The starting design was an antibody Fv set against a mostly helical surface of its target, a DUF4298 domain-containing protein from Pasteurellaceae. Nothing was measured: all structures and effects on binding were computed predictions.

Target sequence: MLSKARLEQITKMEDILNETNDFLAEAEAFLEKWQAFLPKMETLERYYFDGDWREDYAAYEQGEIPPDLPCGVLGEDPVFNASVMQRELAVQWLKLISRILDNNK

Starting design: VH: QVELVQSGAEVKKPGESLKISCKGSGYNFTESWVGWVRQAPGKGLEWMGIILPLYNIIRYSPSFQGQVTISADKSISTAYLQWSSLKASDTAMYYCARTRVMFGSLFLAYWGQGTLVTVSS VL: DIALTQPASVSGSPGQSITISCTGTSSDIVDMDHVSWYQQHPGKAPKLMIYEASKRASGVSNRFSGSKSGNTASLTISGLQAEDEADYYCSSSSATLLTIVFGGGTKLTVL

A model of the two together, with the target as the first chain:
Amino acid sequence: MLSKARLEQITKMEDILNETNDFLAEAEAFLEKWQAFLPKMETLERYYFDGDWREDYAAYEQGEIPPDLPCGVLGEDPVFNASVMQRELAVQWLKLISRILDNNK
Amino acid sequence: QVELVQSGAEVKKPGESLKISCKGSGYNFTESWVGWVRQAPGKGLEWMGIILPLYNIIRYSPSFQGQVTISADKSISTAYLQWSSLKASDTAMYYCARTRVMFGSLFLAYWGQGTLVTVSS
Amino acid sequence: DIALTQPASVSGSPGQSITISCTGTSSDIVDMDHVSWYQQHPGKAPKLMIYEASKRASGVSNRFSGSKSGNTASLTISGLQAEDEADYYCSSSSATLLTIVFGGGTKLTVL
Repeated sequence: MLSKARLEQITKMEDILNETNDFLAEAEAFLEKWQAFLPKMETLERYYFDGDWREDYAAYEQGEIPPDLPCGVLGEDPVFNASVMQRELAVQWLKLISRILDNNK
Repeated sequence: QVELVQSGAEVKKPGESLKISCKGSGYNFTESWVGWVRQAPGKGLEWMGIILPLYNIIRYSPSFQGQVTISADKSISTAYLQWSSLKASDTAMYYCARTRVMFGSLFLAYWGQGTLVTVSS
Repeated sequence: DIALTQPASVSGSPGQSITISCTGTSSDIVDMDHVSWYQQHPGKAPKLMIYEASKRASGVSNRFSGSKSGNTASLTISGLQAEDEADYYCSSSSATLLTIVFGGGTKLTVL
């Protein structure tokens, strides 16, 4: 029979494993969601950088947009800010991935 | 009307800490970039760094990385520039500016009045 | 590393046109499409005059114009007036890098 101290350690490791499995399931699900979202982000970025955003913004400044149409997308910097945030998150993920892979036990 | 109002002039000794402020009004502060610019006496303009309060995204000029801290408090529409230990070479005028973004270009559309920081024995 | 070179000073007489140059380093990262120009009177904060190389900021006189060619951006002031006497700074920027670089500044004297 293993000692009480060894059995308590096994219990703690089992709890940590269960938490790890739950966390990894959530991480996998979010990765799939982000991959599925990329085409929408790309569409928004094309509108802003390469599309009609500049013309629509000019129309907005001239009062040519119905006042009850939601047009937050034509506000100051919202699309650019979202694009920057995605890039910043991507950098944070690269740093995290580097730490995980560098820990070669 | 867009306005940036900075805290008053400061006279400090080397080694002291300092936090100066820049309060924005008349626009969406939280979703707008705030830049910081230094001008030493009789010298040109120097880019220090930028913050987007919405996501707390901060980028420093390489010359200022580790030398200052840029931060913001969205609840009071205020950006900050902070030193933990001032040097005599920190004597300068410090400007905040609402930084506009358009098509990958950054430009300083609206400027605060400046905060003169004097660091001397 | 991007560096912007401006003449230290330029001068002109009232009614003349003058041009202030801003030249970037020859590299793959220099983009003079993102040049802005700022005017600074003594003791005052800088004021945006030109952005995106050639677009005039709101309320800026049409006597001020901006242009670019290759690695050089230019600010042209026509019909010089005494009030135009100030320091002028160019800047270049990169939104991807979230960075701005200023030129060394040019003192304009109106004789």

Residues are numbered sequentially along each chain, not by an antibody scheme. Heavy-chain W33 and V101 and light-chain A95 and L98 gathered around target F80, while heavy-chain L52, Y55 and I57 covered target N81, V84, M85 and E88. Heavy-chain F103 lay against target W53 and R54. Heavy-chain arginines formed salt bridges with target E76 and E88, as did light-chain E52 with target R54.

Trial 1 made the light-chain swap E52Y, which left the predicted interaction essentially undisturbed. In CDR-L2, the glutamate's salt bridge to target R54 gave way to a hydrogen bond from tyrosine, and heavy-chain M102 came against target E76. One polar contact may have stood in for the other. The starting design was retained.

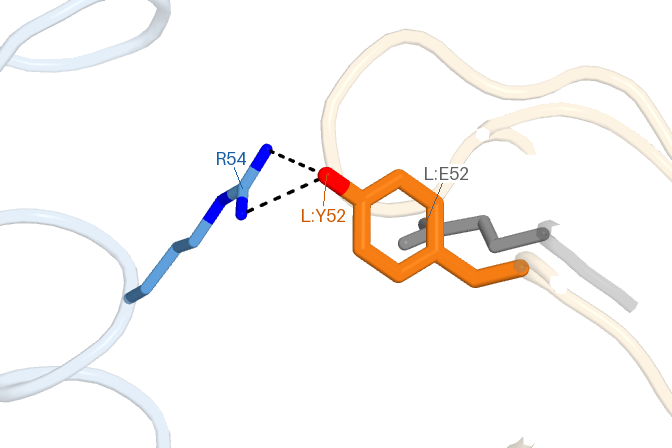
Light-chain E52Y beside target R54, with the old side chain in gray, the new one in orange and the target in blue. Dashes in these pictures mark polar contacts in a single prediction; the text follows the consensus of the predictions, so the two can differ.

In trial 2, heavy-chain F103G boosted predicted binding. The CDR-H3 phenylalanine had rested on target W53 and R54, whereas glycine made a backbone hydrogen bond to target Y48. Neighboring heavy-chain M102 took up the contact with target W53 and made a backbone hydrogen bond to R54, and light-chain L98 reached target V84. Glycine allows backbone shapes that other residues disfavor, so it may have let the loop settle closer. The swap was carried forward.

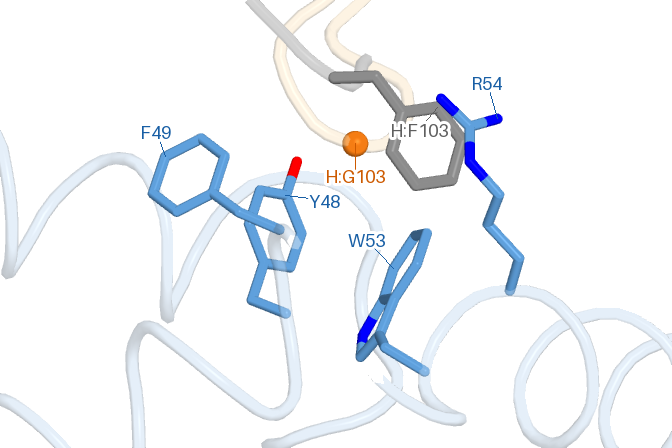
Heavy-chain F103G with target Y48, F49, W53 and R54.

Computationally, the binder carrying heavy-chain L52Q in trial 3 bound less well than the best design so far. Leucine in CDR-H2 had fitted against target N81, which glutamine only grazed. The more flexible, polar side chain apparently gave up that fit without finding a hydrogen bond in return. Although heavy-chain L106 gained contact with target F80, the swap was dropped.

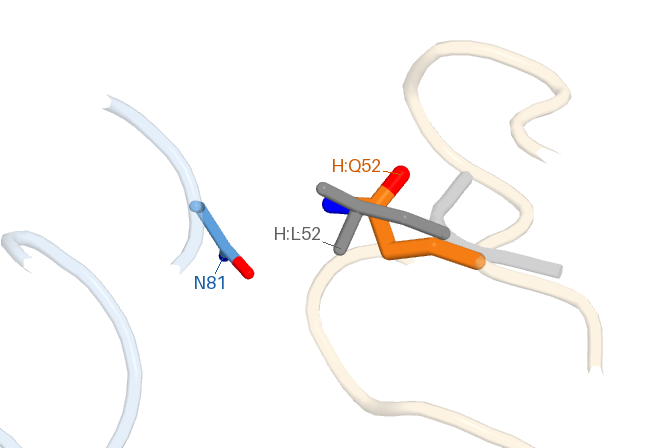
Heavy-chain L52Q with target N81.

The binder bearing heavy-chain A109G, in trial 4, was predicted to stick to the target better than the best design so far. Neither residue at this CDR-H3 position made steady contact with the target, but heavy-chain V101 now met target D77 and heavy-chain L106 met target F80. The benefit was presumably indirect, arising from a change in how the loop sat. This swap was kept alongside F103G.

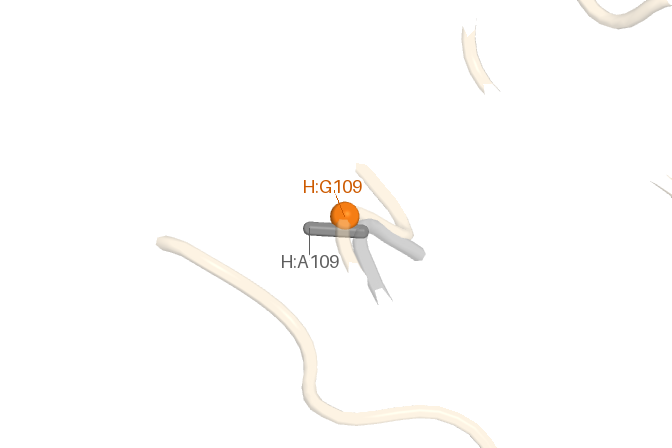
Heavy-chain A109G, with no target residue near enough to be drawn.

Trial 5 restored the earlier phenylalanine through heavy-chain G103F, and with it in place the binder was expected to bind worse. The ring returned to target W53 and R54, at the cost of glycine's backbone hydrogen bonds to target Y48 and R54. Heavy-chain V101 lost its contacts with target Y48 and D77, and heavy-chain S32 lost its hydrogen bond to D77. As in trial 2, close backbone contact seemed worth more than aromatic bulk here, and glycine stayed.

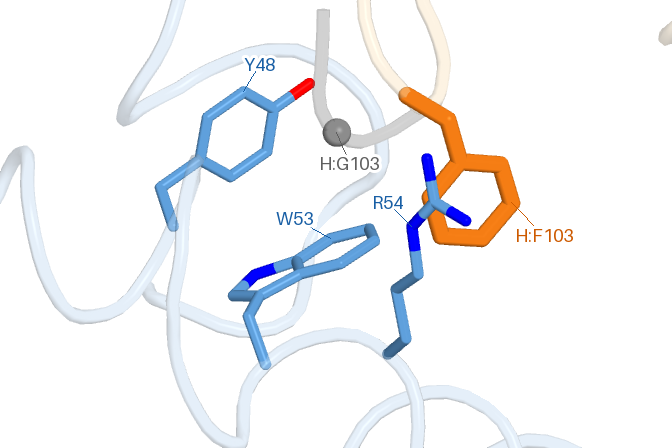
Heavy-chain G103F with target Y48, W53 and R54.

Light-chain T96E, in trial 6, made no appreciable difference to modelled binding. Threonine and glutamate at this CDR-L3 position both only brushed target R87. Placing an acid near the arginine did not produce a salt bridge, and threonine was retained.

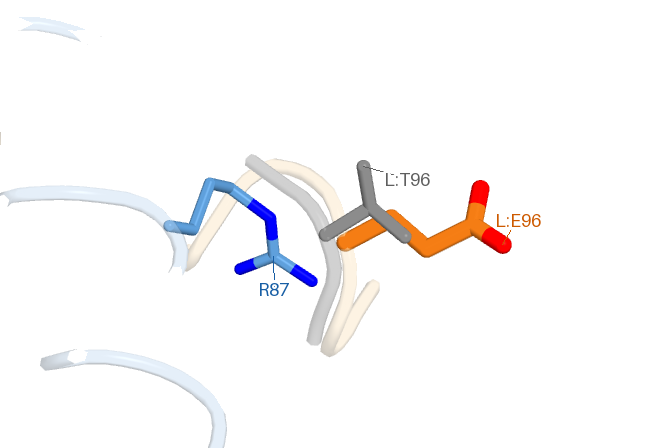
Light-chain T96E with target R87.

After light-chain K55A in trial 7, the computed interaction was much as before. The CDR-L2 lysine had held a positive charge near target R54, while alanine had no steady contact. Any repulsion was probably mild, as it often is between flexible side chains screened by water. The swap was not kept.

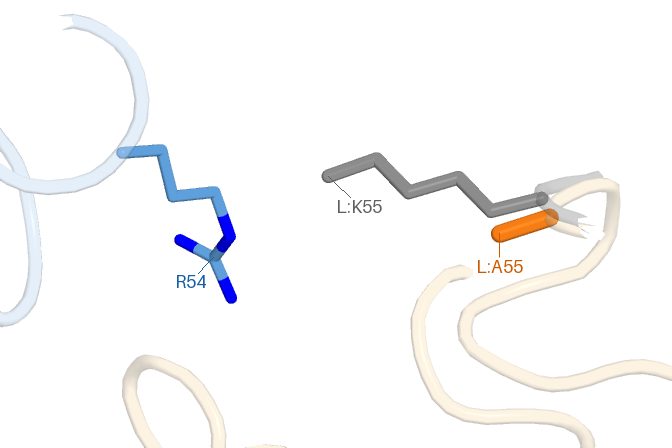
Light-chain K55A with target R54.

In trial 8, light-chain L98I did not noticeably alter predicted binding. Leucine in CDR-L3 had touched target F80 and V84, whereas isoleucine reached only V84, and light-chain A95 also lost contact with F80. This part of the hydrophobic patch appeared to tolerate a differently branched side chain. Leucine remained.

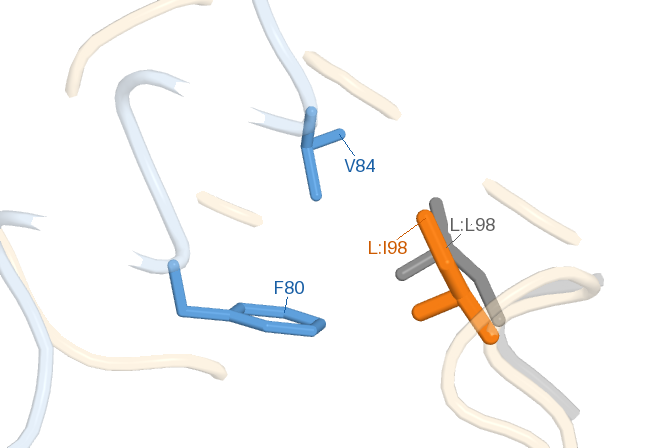
Light-chain L98I with target F80 and V84.

The binder carrying heavy-chain M102H in trial 9 was computed to bind more favorably than the best design so far. Histidine preserved this CDR-H3 position's contacts with target W53 and Y57 and its backbone hydrogen bond to R54. It also hydrogen-bonded to target E76, which methionine had merely leaned against. A flat, polar ring plausibly suited a site that was both aromatic and acidic. The gain came despite the loss of the hydrogen bond from heavy-chain S32 to target D77 and the salt bridge from heavy-chain R98 to target E76. M102H was carried forward with both glycine swaps.

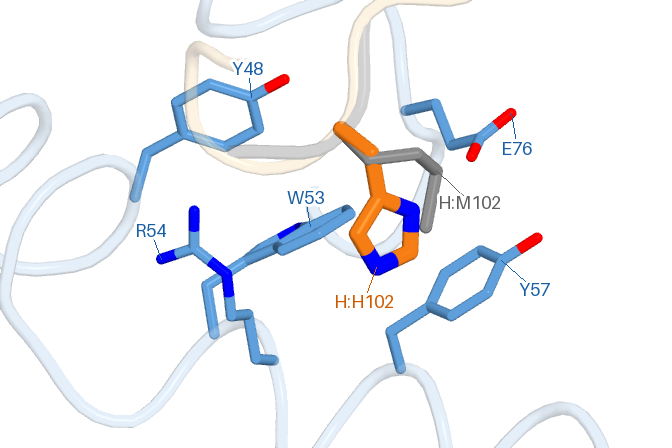
Heavy-chain M102H with target Y48, W53, R54, Y57 and E76.

In trial 10, the binder bearing heavy-chain I57K was predicted to hold the target less well than the best design so far. The CDR-H2 isoleucine had lain across target V84, M85 and E88. Lysine still touched V84 and formed a salt bridge with E88, but lost M85. The new charge pair apparently did not repay the lost nonpolar contact, and isoleucine was retained.

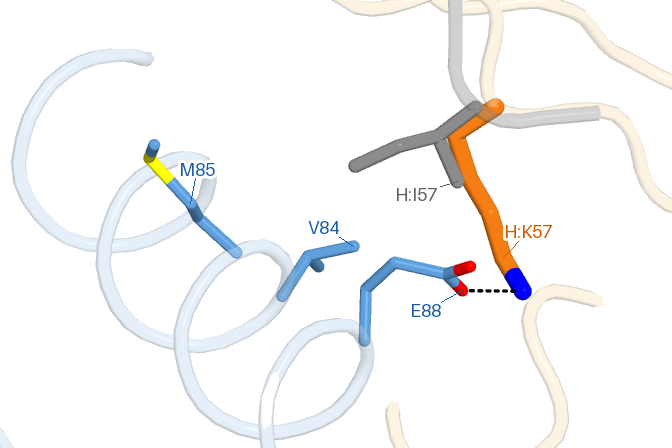
Heavy-chain I57K with target V84, M85 and E88.

Heavy-chain T99I, in trial 11, had little or no effect on predicted binding. Neither side chain at this CDR-H3 position engaged the target steadily. Heavy-chain V101 lost its contact with target D77 at no evident cost, suggesting that this contact alone was not decisive. The swap was set aside.

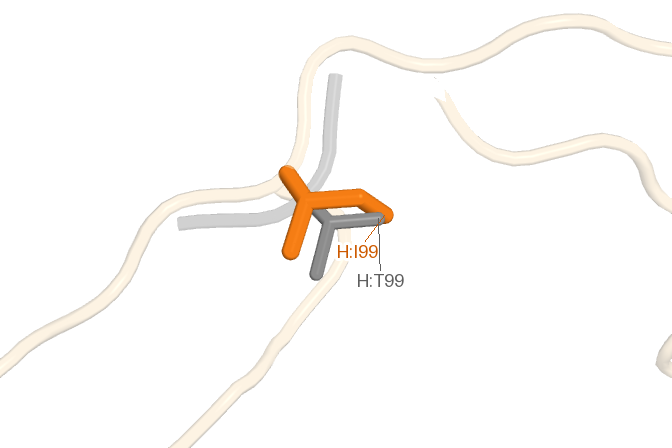
Heavy-chain T99I, with no target residue close enough to show.

With heavy-chain L108P in trial 12, the modelled interaction was largely undisturbed. Neither leucine nor proline made lasting contact with the target. Proline restricts the backbone, but CDR-H3 seemed to accommodate it at this point. The design kept its leucine.

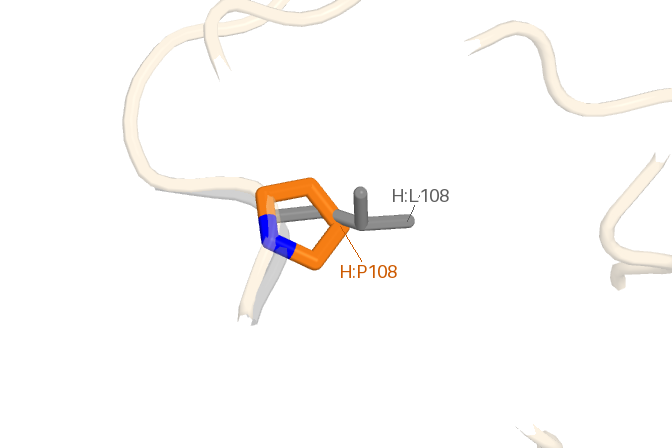
Heavy-chain L108P, with no target residue within drawing range.

In trial 13, light-chain E52S left predicted binding about the same. Serine gave up the salt bridge to target R54, but light-chain K55 also ceased to sit near that arginine, and heavy-chain V101 gained contact with target E76. These changes may have offset one another, although trial 1 also suggested that the bridge was dispensable. Glutamate stayed.

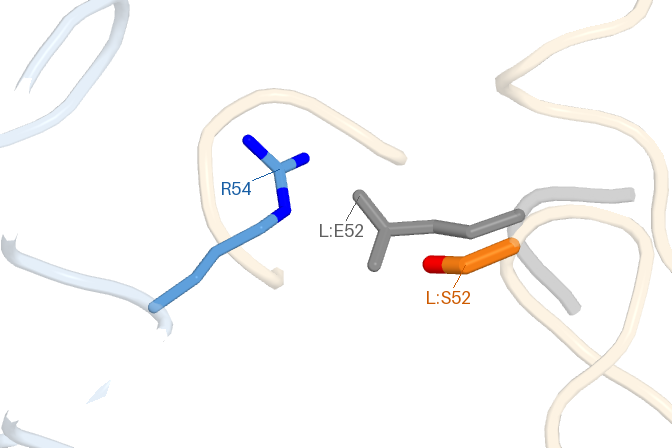
Light-chain E52S with target R54.

Computationally, the binder carrying light-chain H34D in trial 14 bound comparably to the best design so far. The CDR-L1 histidine had only skimmed target R54, and aspartate made no steady contact despite its complementary charge. The position was perhaps too peripheral to matter, and the swap was not adopted.

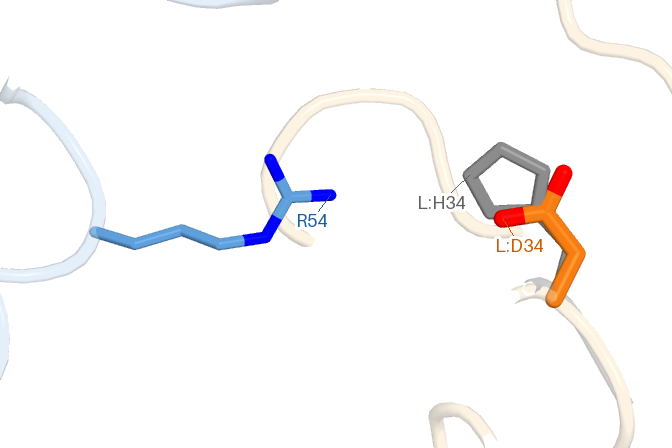
Light-chain H34D with target R54.

The binder bearing heavy-chain E31D, in trial 15, was expected to stick about as well as the best design so far. Both residues at this CDR-H1 position hydrogen-bonded to target N81 through the backbone, which probably explained why a shorter side chain mattered little. Glutamate was retained.

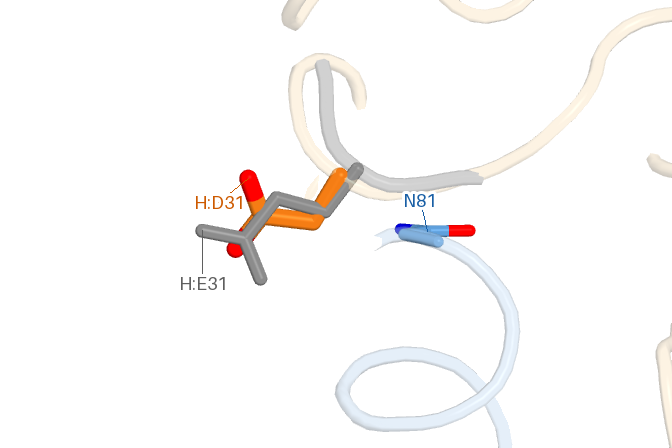
Heavy-chain E31D with target N81.

Heavy-chain W33Q, in trial 16, impaired predicted binding. The CDR-H1 tryptophan had covered target F80 and V84 while hydrogen-bonding to N81. Glutamine still touched F80 and bonded to target D77, but left V84 and N81. Nearby, heavy-chain L52 shifted from target N81 to V84, and heavy-chain Y55 met N81. In CDR-H3, V101 gained target E76, but G103 lost its bond to target R54 and L106 lost target F80. The broad indole ring seemed to organize the surrounding contacts, and it was kept.

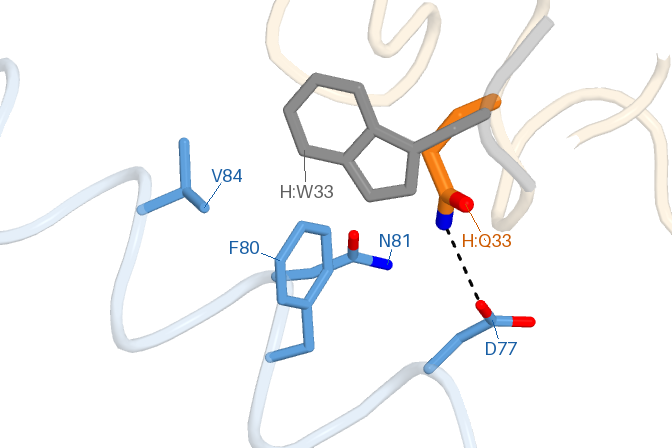
Heavy-chain W33Q with target D77, F80, N81 and V84.

The best design overall was that of trial 9, carrying heavy-chain M102H, F103G and A109G, all in CDR-H3. It was predicted to bind far better than the starting design, with moderate confidence in the modelled interface.

Final design: VH: QVELVQSGAEVKKPGESLKISCKGSGYNFTESWVGWVRQAPGKGLEWMGIILPLYNIIRYSPSFQGQVTISADKSISTAYLQWSSLKASDTAMYYCARTRVHGGSLFLGYWGQGTLVTVSS VL: DIALTQPASVSGSPGQSITISCTGTSSDIVDMDHVSWYQQHPGKAPKLMIYEASKRASGVSNRFSGSKSGNTASLTISGLQAEDEADYYCSSSSATLLTIVFGGGTKLTVL

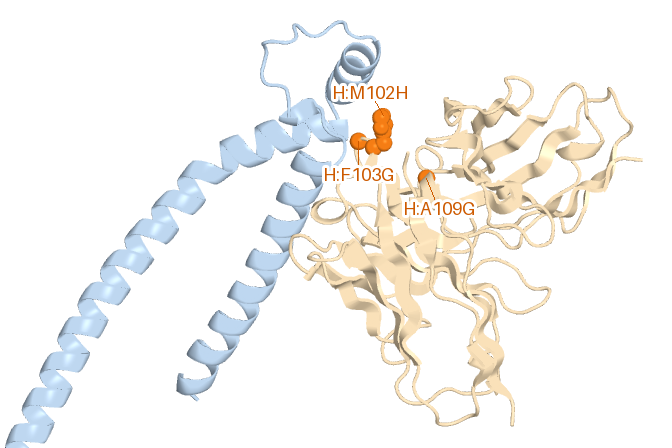
The whole final complex, with the target in pale blue, the binder in pale orange and the side chains that differ from the start as orange spheres.

Taken together, the predictions favored close, largely nonpolar coverage of the target helix bearing F80, N81, V84 and M85. This called for tryptophan at heavy-chain position 33 and aliphatic side chains at 52 and 57, with leucine or isoleucine serving at light-chain 98. Against target Y48, W53, R54, Y57 and E76, they favored a CDR-H3 able to hydrogen-bond through its backbone, with a polar aromatic histidine at heavy-chain 102, glycine at 103 and, away from direct contact, glycine at 109. Changing light-chain charges near target R54 or R87 offered no predicted advantage. The swaps to avoid were a bulky ring at heavy-chain 103, glutamine at 33 or 52, and lysine at 57, even where they brought a new hydrogen bond or salt bridge.